# Fitting a helical minibinder to a bacterial Swt1-like HEPN domain-containing protein

This site on a bacterial Swt1-like HEPN domain-containing protein posed a problem of mixed chemistry. Its helices presented alanines, leucines and phenylalanines, flanked by acidic and basic side chains. A binder had to cover the nonpolar surface while leaving the charges either paired or in water.

Target sequence: MSVVYTAIAAFENSVRELITSTLLENVGAAWWEDCVSKKIRDAADSRRKEEEKVKWHTQRGSDPIQYTMLPNLLNIIRQNGDYFEDFIHDIDWAASIFDTVEKSRNVIMHSGTLSKRDIARLGSLFRDWNTQVAT

Starting binder, 66 residues: MSRRERFRKEIKRRLRKAFLEIMGLLAQAILRLDAEDGLTPEQYSPEVLQFFANLEADRAAFAASD

The two are predicted to dock like this:
């Protein structure tokens, strides 16, 4: 299951890269403050501060988007939809993918396991995502 | 090619590369579970067989475009 968790983390980071690169290109260096709601910024900051209190773990990077979860990332895209038109044509479809990925992540985090069929289903969702956003 | 078109193409290329890495990790996870059960590729379910067939095709398509 640790390899599946790593795959989900890599998917999350690819979404963060899409958001960061797109908003930086279209809005500029202040995109985090200008395009991301206070609710999301505060949630990320709270997670960053909580990680600072636990000094036996390697902290994530300094970039605040690293402290967002998939639901936060979806909301950033929704709130800035015009900039993502070249990548995402159906935001409600994207929401369903992110929901399934987040639920799978939560199963693994609570010491659950995914079946081979569940892993293959994740692969199908990641392929569908890649087809819409990267082709 | 315009700056906007170059930007879009580069981001999409990075996303495709990340996708292949992600799918490779899922393949490793499936193979580990099958190895623990003593299964061979001939014993895979239709869903798992389709997963590996699709991954092989995805890798070929990326190599041709890169």
């Amino acid at each position: 299951m640790s390899v599946v968790y790593t795959a989900i983390a890599a998917f999350e980071n690819s979404v963060r890269e899409l958001i960061t690169s797109t908003l930086l290109e279209n809005v500029g260096a202040a995109w985090w403050e200008d395009c991301v709601s206070k609710k999301i910024r505060d949630a990320a900051d709270s997670r960053r501060k909580e990680e600072e209190k636990v000094k036996w773990h390697t902290q994530r990077g300094s970039d605040p988007i690293q402290y967002t979860m998939l639901p936060n990332l979806l909301n950033i895209i929704r709130q800035n939809g015009d900039y993502f038109e070249d990548f995402i044509h159906d935001i409600d479809w994207a929401a369903s993918i992110f929901d399934t990925v987040e639920k799978s992540r939560n199963v693994i985090m609570h010491s659950g396991t995914l079946s081979k069929r569940d892993i293959a289903r994740l692969g199908s969702l990641f392929r569908d995502w890649n087809t819409q956003v990267a082709t | 090619m315009s700056r906007r078109e170059r930007f879009r193409k580069e981001i999409k290329r990075r996303l495709r590369k990340a996708f292949l890495e992600i799918m490779g990790l899922l393949a490793q996870a499936i193979l580990r579970l099958d190895a623990e059960d003593g299964l061979t590729p001939e014993q895979y379910s239709p869903e798992v067989l389709q997963f590996f067939a699709n991954l092989e095709a995805d890798r070929a398509a990326f190599a041709a475009s890169d």

All structures and shifts in binding described here were computed from modelled interfaces, and none was measured. Each mutant was compared with its parent, the best design up to that point.

## 1. I30V

With I30V in its first helix, the binder was predicted to bind about as well as the parent. Valine, though a carbon smaller than isoleucine, still lay against target K116 and I119, which may explain the tolerance. The parent was kept.

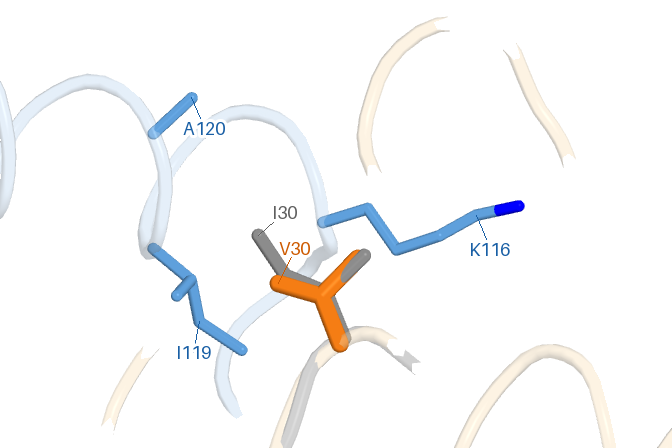
Binder change I30V beside target K116, I119 and A120, with the old side chain gray, the new one orange and target residues blue. In every panel, a dashed line is a polar contact in that particular model; some don't hold up in repeat predictions, and the text doesn't count them.

## 2. N54L

N54L, in the second helix, left predicted binding essentially unchanged and was not adopted. Polar asparagine and nonpolar leucine both rested on target R127, suggesting that this contact did not need an amide.

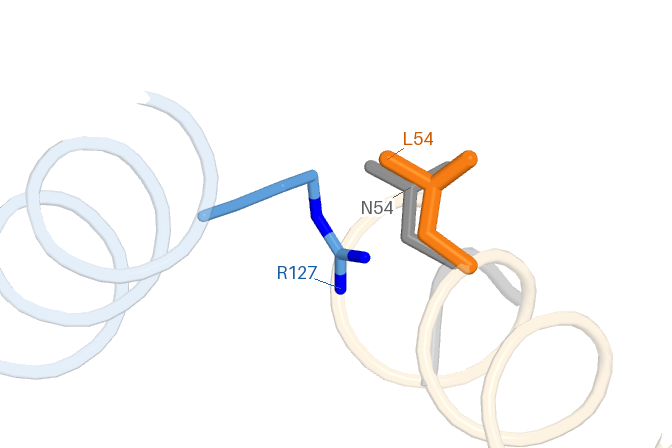
Binder change N54L with target R127.

## 3. R32Q and N54H

Combining R32Q with N54H made no appreciable difference to predicted binding. Binder residue 32 only grazed target V3 before and after, and histidine took asparagine's place against target R127. Binder Q28 also reached target V3. Neither change was retained.

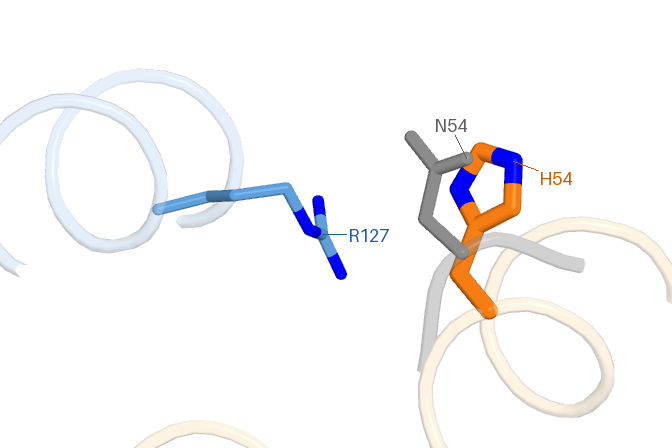
Binder change N54H next to target R127.

## 4. R4E and R14F

The mutant carrying R4E and R14F, both in the first helix, was predicted to bind much like the parent, which stayed. Position 4 lost its salt bridge to target D86. Position 14 exchanged a salt bridge to target E17 for packing against S14 and E17. Binder R8 left target F87 and paired with D86, perhaps standing in for the missing R4.

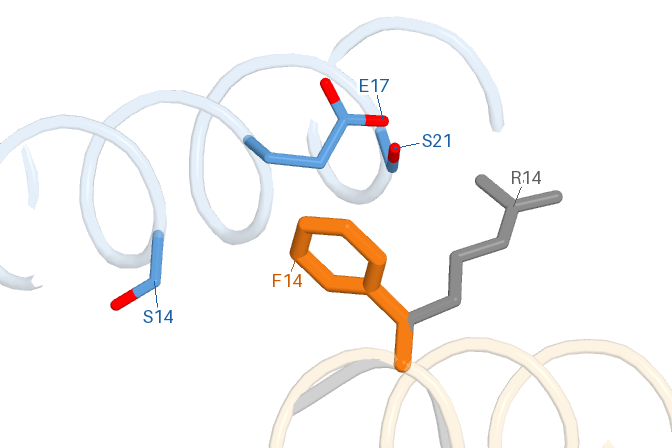
Binder change R14F near target S14, E17 and S21.

## 5. L33M

Predicted binding held steady with L33M. Late in the first helix, leucine had touched target K116, and the longer, flexible methionine reached S115 as well. Binder Q28 also met target V3, but the wider contact brought no evident benefit, and leucine stayed.

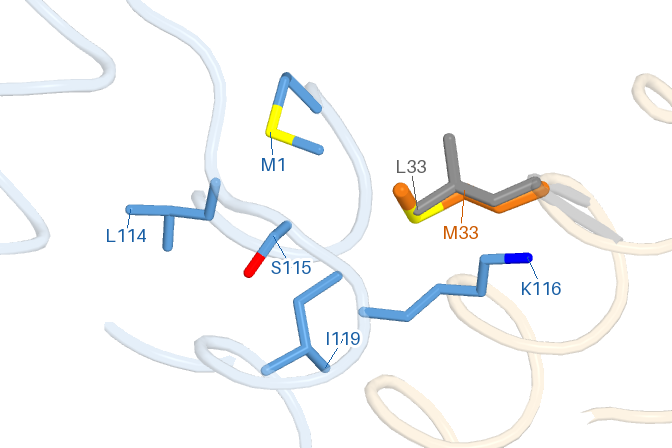
Binder change L33M among target M1, L114, S115, K116 and I119.

## 6. L25A

L25A was predicted to bind on a par with the parent and was set aside. Leucine had spanned target V3, T6 and A7, whereas alanine reached only A7. Neighbouring binder L26 picked up target V4, possibly offsetting the loss.

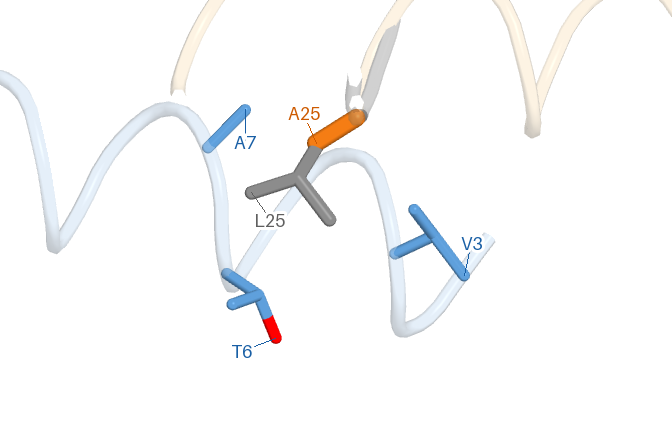
Binder change L25A facing target V3, T6 and A7.

## 7. I11V

The first-helix change I11V had little effect on predicted binding. The shorter side chain kept its nonpolar contact with target F87 but no longer reached S21. The parent retained isoleucine.

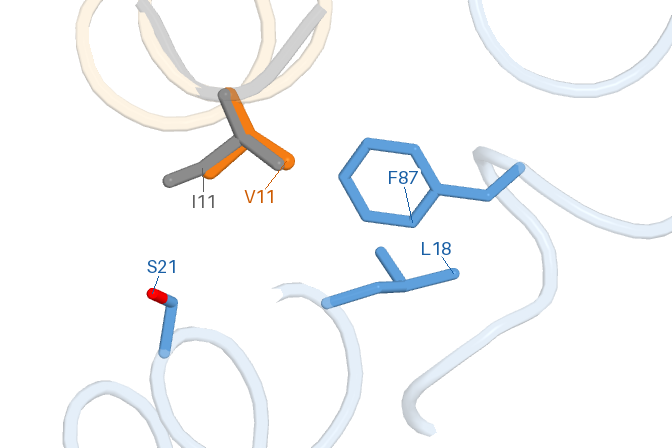
Binder change I11V with target L18, S21 and F87.

## 8. L15V

L15V was predicted to bind neither better nor worse. Leucine had lain against target S14, L18 and A134, while valine touched V133 and A134. Elsewhere, binder Q28 gained contact with target V3, and binder R16 stopped packing against target A134. The change was not carried forward.

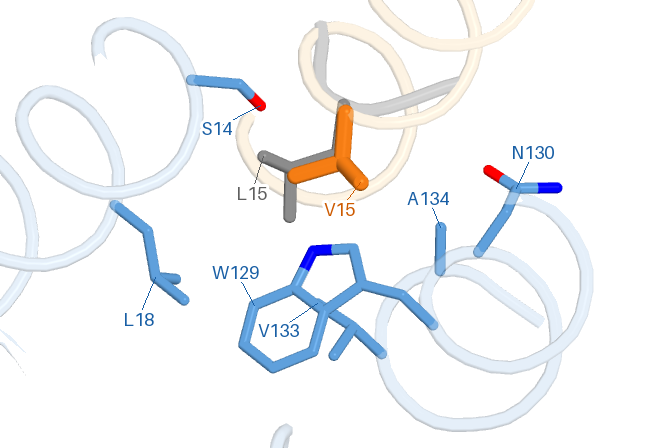
Binder change L15V amid target S14, L18, W129, N130, V133 and A134.

## 9. E47Y

With E47Y in the second helix, predicted binding remained about level. The salt bridge to target R117 gave way to tyrosine packing against R117 and A120, and binder F51 lost touch with target G123. The parent was unchanged.

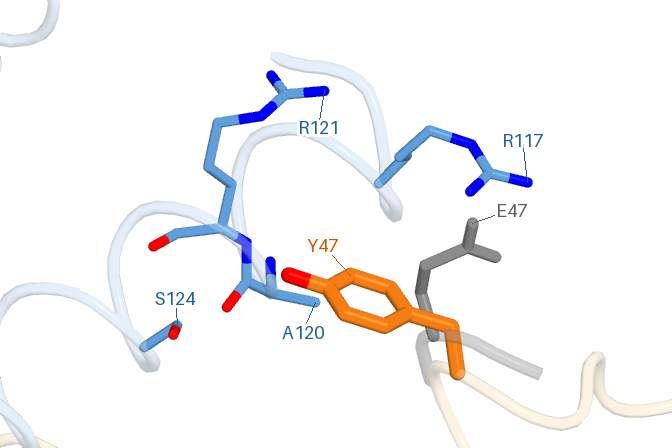
Binder change E47Y beside target R117, A120, R121 and S124.

## 10. E47K

The charge reversal E47K was predicted to bind about as well as the parent. Lysine lost the salt bridge to target R117 and found no lasting partner. Glutamate stayed, although this mutant and E47Y together suggested that its bridge contributed little.

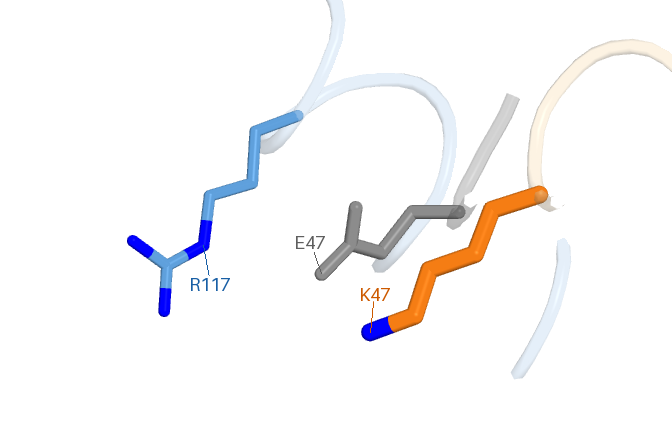
Binder change E47K with target R117.

## 11. R8W and F51H

Together, R8W and F51H gave a mutant that was predicted to bind worse, and both were dropped. Binder R8 had rested on target D86 and F87; tryptophan stayed against F87 and hydrogen-bonded to D86. Binder K12, however, lost its hydrogen bonds to the target backbone at D86 and T135.

In the second helix, F51 had covered target A120 and G123, small residues that leave room for a nonpolar ring. The more polar histidine made no persistent contact. New packing of binder R14 against target E17, and of binder E47 against target A120, apparently did not compensate. Either change, or both, could have caused the decline.

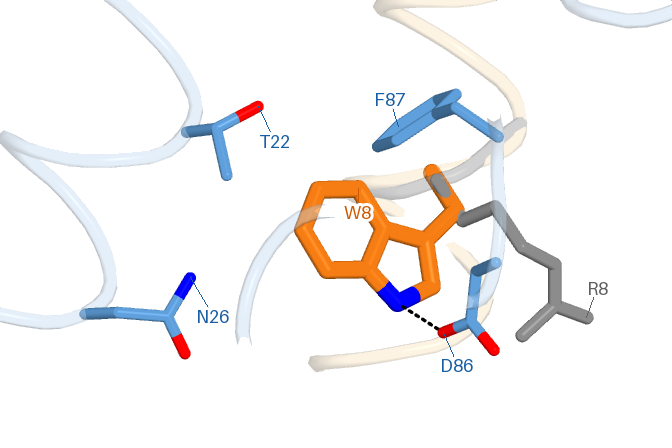
Binder change R8W near target T22, N26, D86 and F87.

## 12. N54H

On its own, N54H left predicted binding about where it was. Histidine leaned on target R127 as asparagine had, while binder F51 lost contact with target G123. Position 54 again appeared permissive, and asparagine was kept.

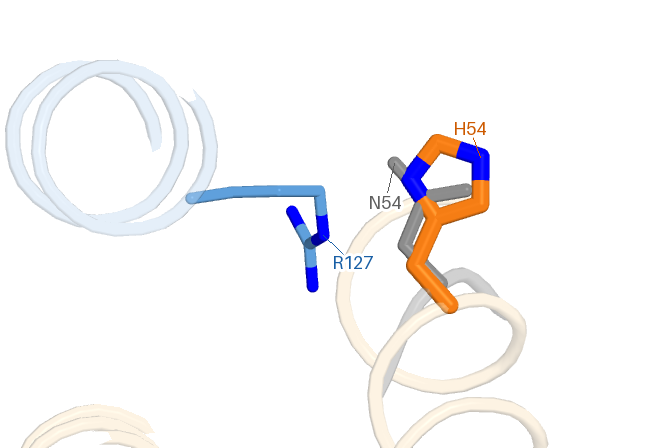
Binder change N54H alongside target R127.

## 13. R14Q

R14Q was predicted to bind better and became the new parent. The salt bridge to target E17 disappeared, and glutamine formed no stable contact in its place. Binder R8, I11 and L15 also lost packing against target F87, S21 and S14, respectively.

These losses did not explain the gain. Exposed salt bridges are often worth little because water competes for both charges, but removing this one had brought no improvement when R14F accompanied R4E.

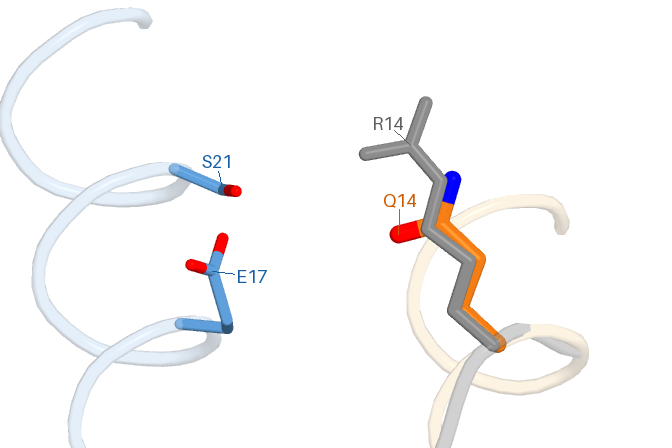
Binder change R14Q with target E17 and S21.

## 14. R16L

Adding R16L produced a mutant predicted to bind worse, so arginine stayed. From the first helix, it had packed against target A134 and hydrogen-bonded to that residue's backbone. Leucine, whose side chain cannot donate a hydrogen bond, merely brushed target N130 and A134. Binder L15 also lost target A134, although binder I11 regained target S21. A looser hold near the target's C-terminus was the likely cost.

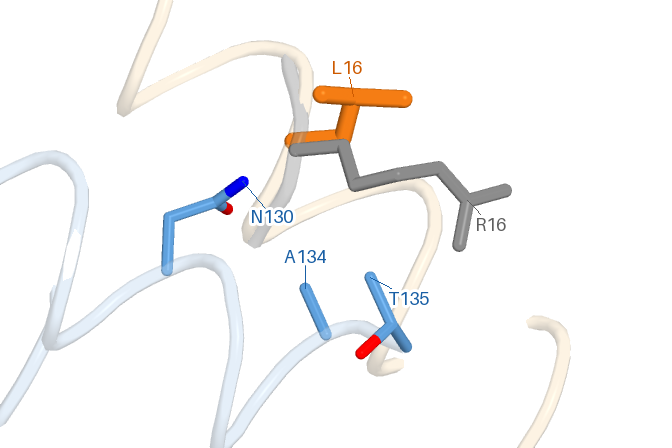
Binder change R16L beside target N130, A134 and T135.

## 15. I11L

With I11L, the binder was predicted to bind better, and this mutant became the parent. Isoleucine had touched only target F87, whereas leucine reached S21 too. Binder L15 shifted onto target S14 and away from V133 and A134.

Isoleucine and valine branch next to the backbone, while leucine branches farther out and generally suits helices better. Since I11V had been neutral in the earlier parent, leucine's shape may have mattered more than size alone.

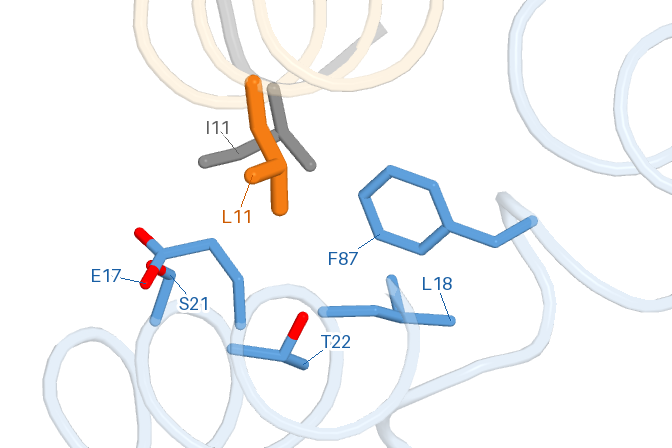
Binder change I11L among target E17, L18, S21, T22 and F87.

## 16. F19Y and D34A

The first-helix pair F19Y and D34A was predicted to bind better, and both joined the parent. Tyrosine preserved phenylalanine's packing against target F126, R127 and N130. Alanine gave up the salt bridge to target K116 and scarcely reached it. A hydroxyl might suit the polar neighbours of position 19, and alanine favors a helix more than aspartate does. The contacts showed no clear cause, however, and neither change was tested alone.

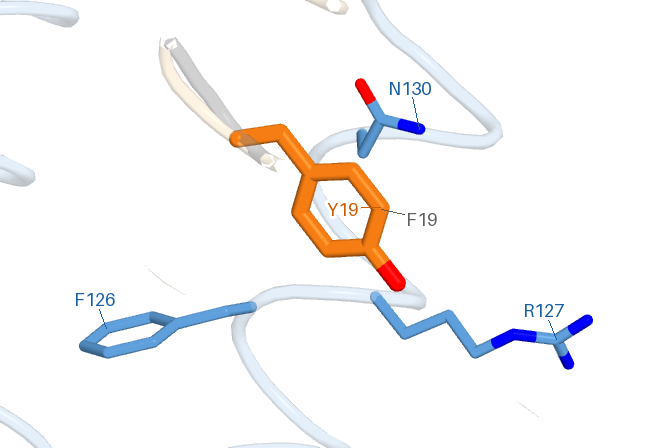
Binder change F19Y against target F126, R127 and N130.

## 17. R3Y and N54W

Introducing R3Y and N54W did not noticeably move predicted binding. Tyrosine replaced the salt bridge to target E25 with a hydrogen bond and packing, and tryptophan covered target S124 as well as R127. Binder L11 lost target L18 and binder M23 lost target F126, perhaps cancelling any gain. Neither ring was kept.

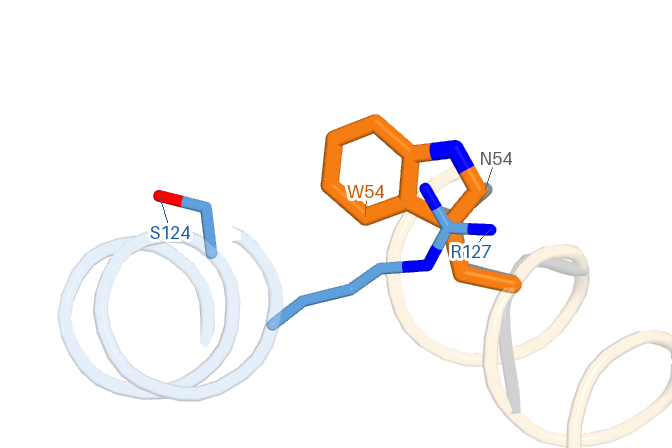
Binder change N54W with target S124 and R127.

## 18. R3K and R4A

The mutant with R3K and R4A was predicted to bind comparably to the parent, which remained in place. The salt bridges to target E25 and D86 were lost: lysine only skimmed E25, and alanine had no regular partner. Binder K12 also lost its hydrogen bond to the backbone of target T135. The charge pairs at the binder's N-terminus therefore seemed dispensable.

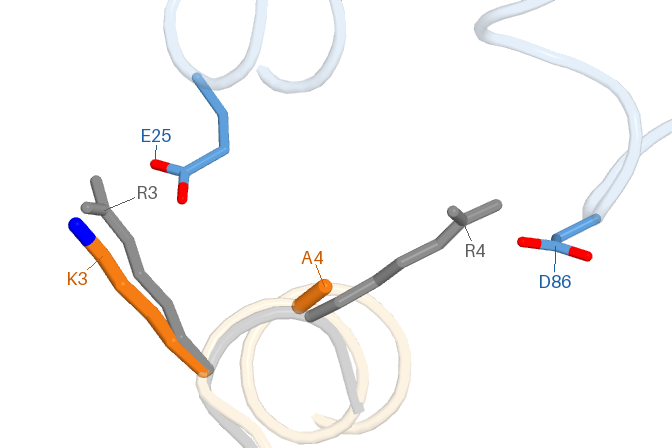
Binder changes R3K and R4A near target E25 and D86.

## The best design

The mutant from step 16 ranked highest. It carried I11L, R14Q, F19Y and D34A, and was predicted to bind far better than the starting binder, with a confidently modelled interface.

Final sequence: MSRRERFRKELKRQLRKAYLEIMGLLAQAILRLAAEDGLTPEQYSPEVLQFFANLEADRAAFAASD

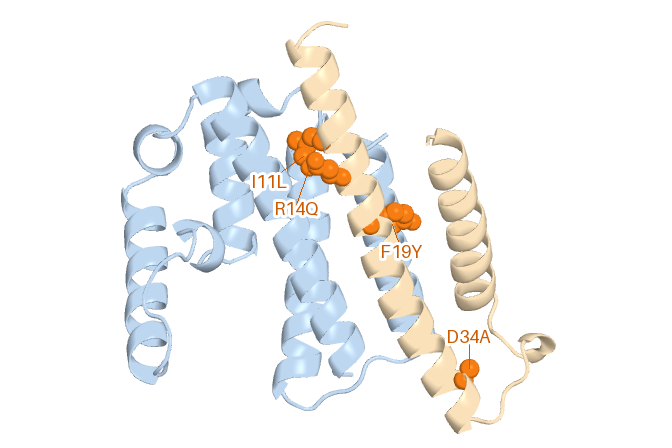
The whole final complex, with the target pale blue, the binder pale orange and side chains that differ from the start as orange spheres.

## What this target wants from a binder

The predictions favored a long nonpolar face on the first helix. Binder F7, L11 and L15 covered the region around target L18, S21 and F87, with leucine the best residue tried at position 11. Binder I22, M23 and L26 gathered around target F126. Of these, F7, I22, M23 and L26 were never varied, so their importance was inferred from contacts alone.

Around that face, the predictions favored glutamine at binder position 14, arginine at 16 to hydrogen-bond to the target backbone, and tyrosine at 19 together with alanine at 34. The best design also kept binder K12 bonded to the target backbone and binder F51 over target A120 and G123.

The changes to avoid, by these predictions, were R16L and the combination of R8W with F51H. Salt bridges from binder positions 3, 4, 14, 34 and 47 were all lost in mutants predicted to bind as well or better, and extra bulk at 33 or 54 brought no clear return.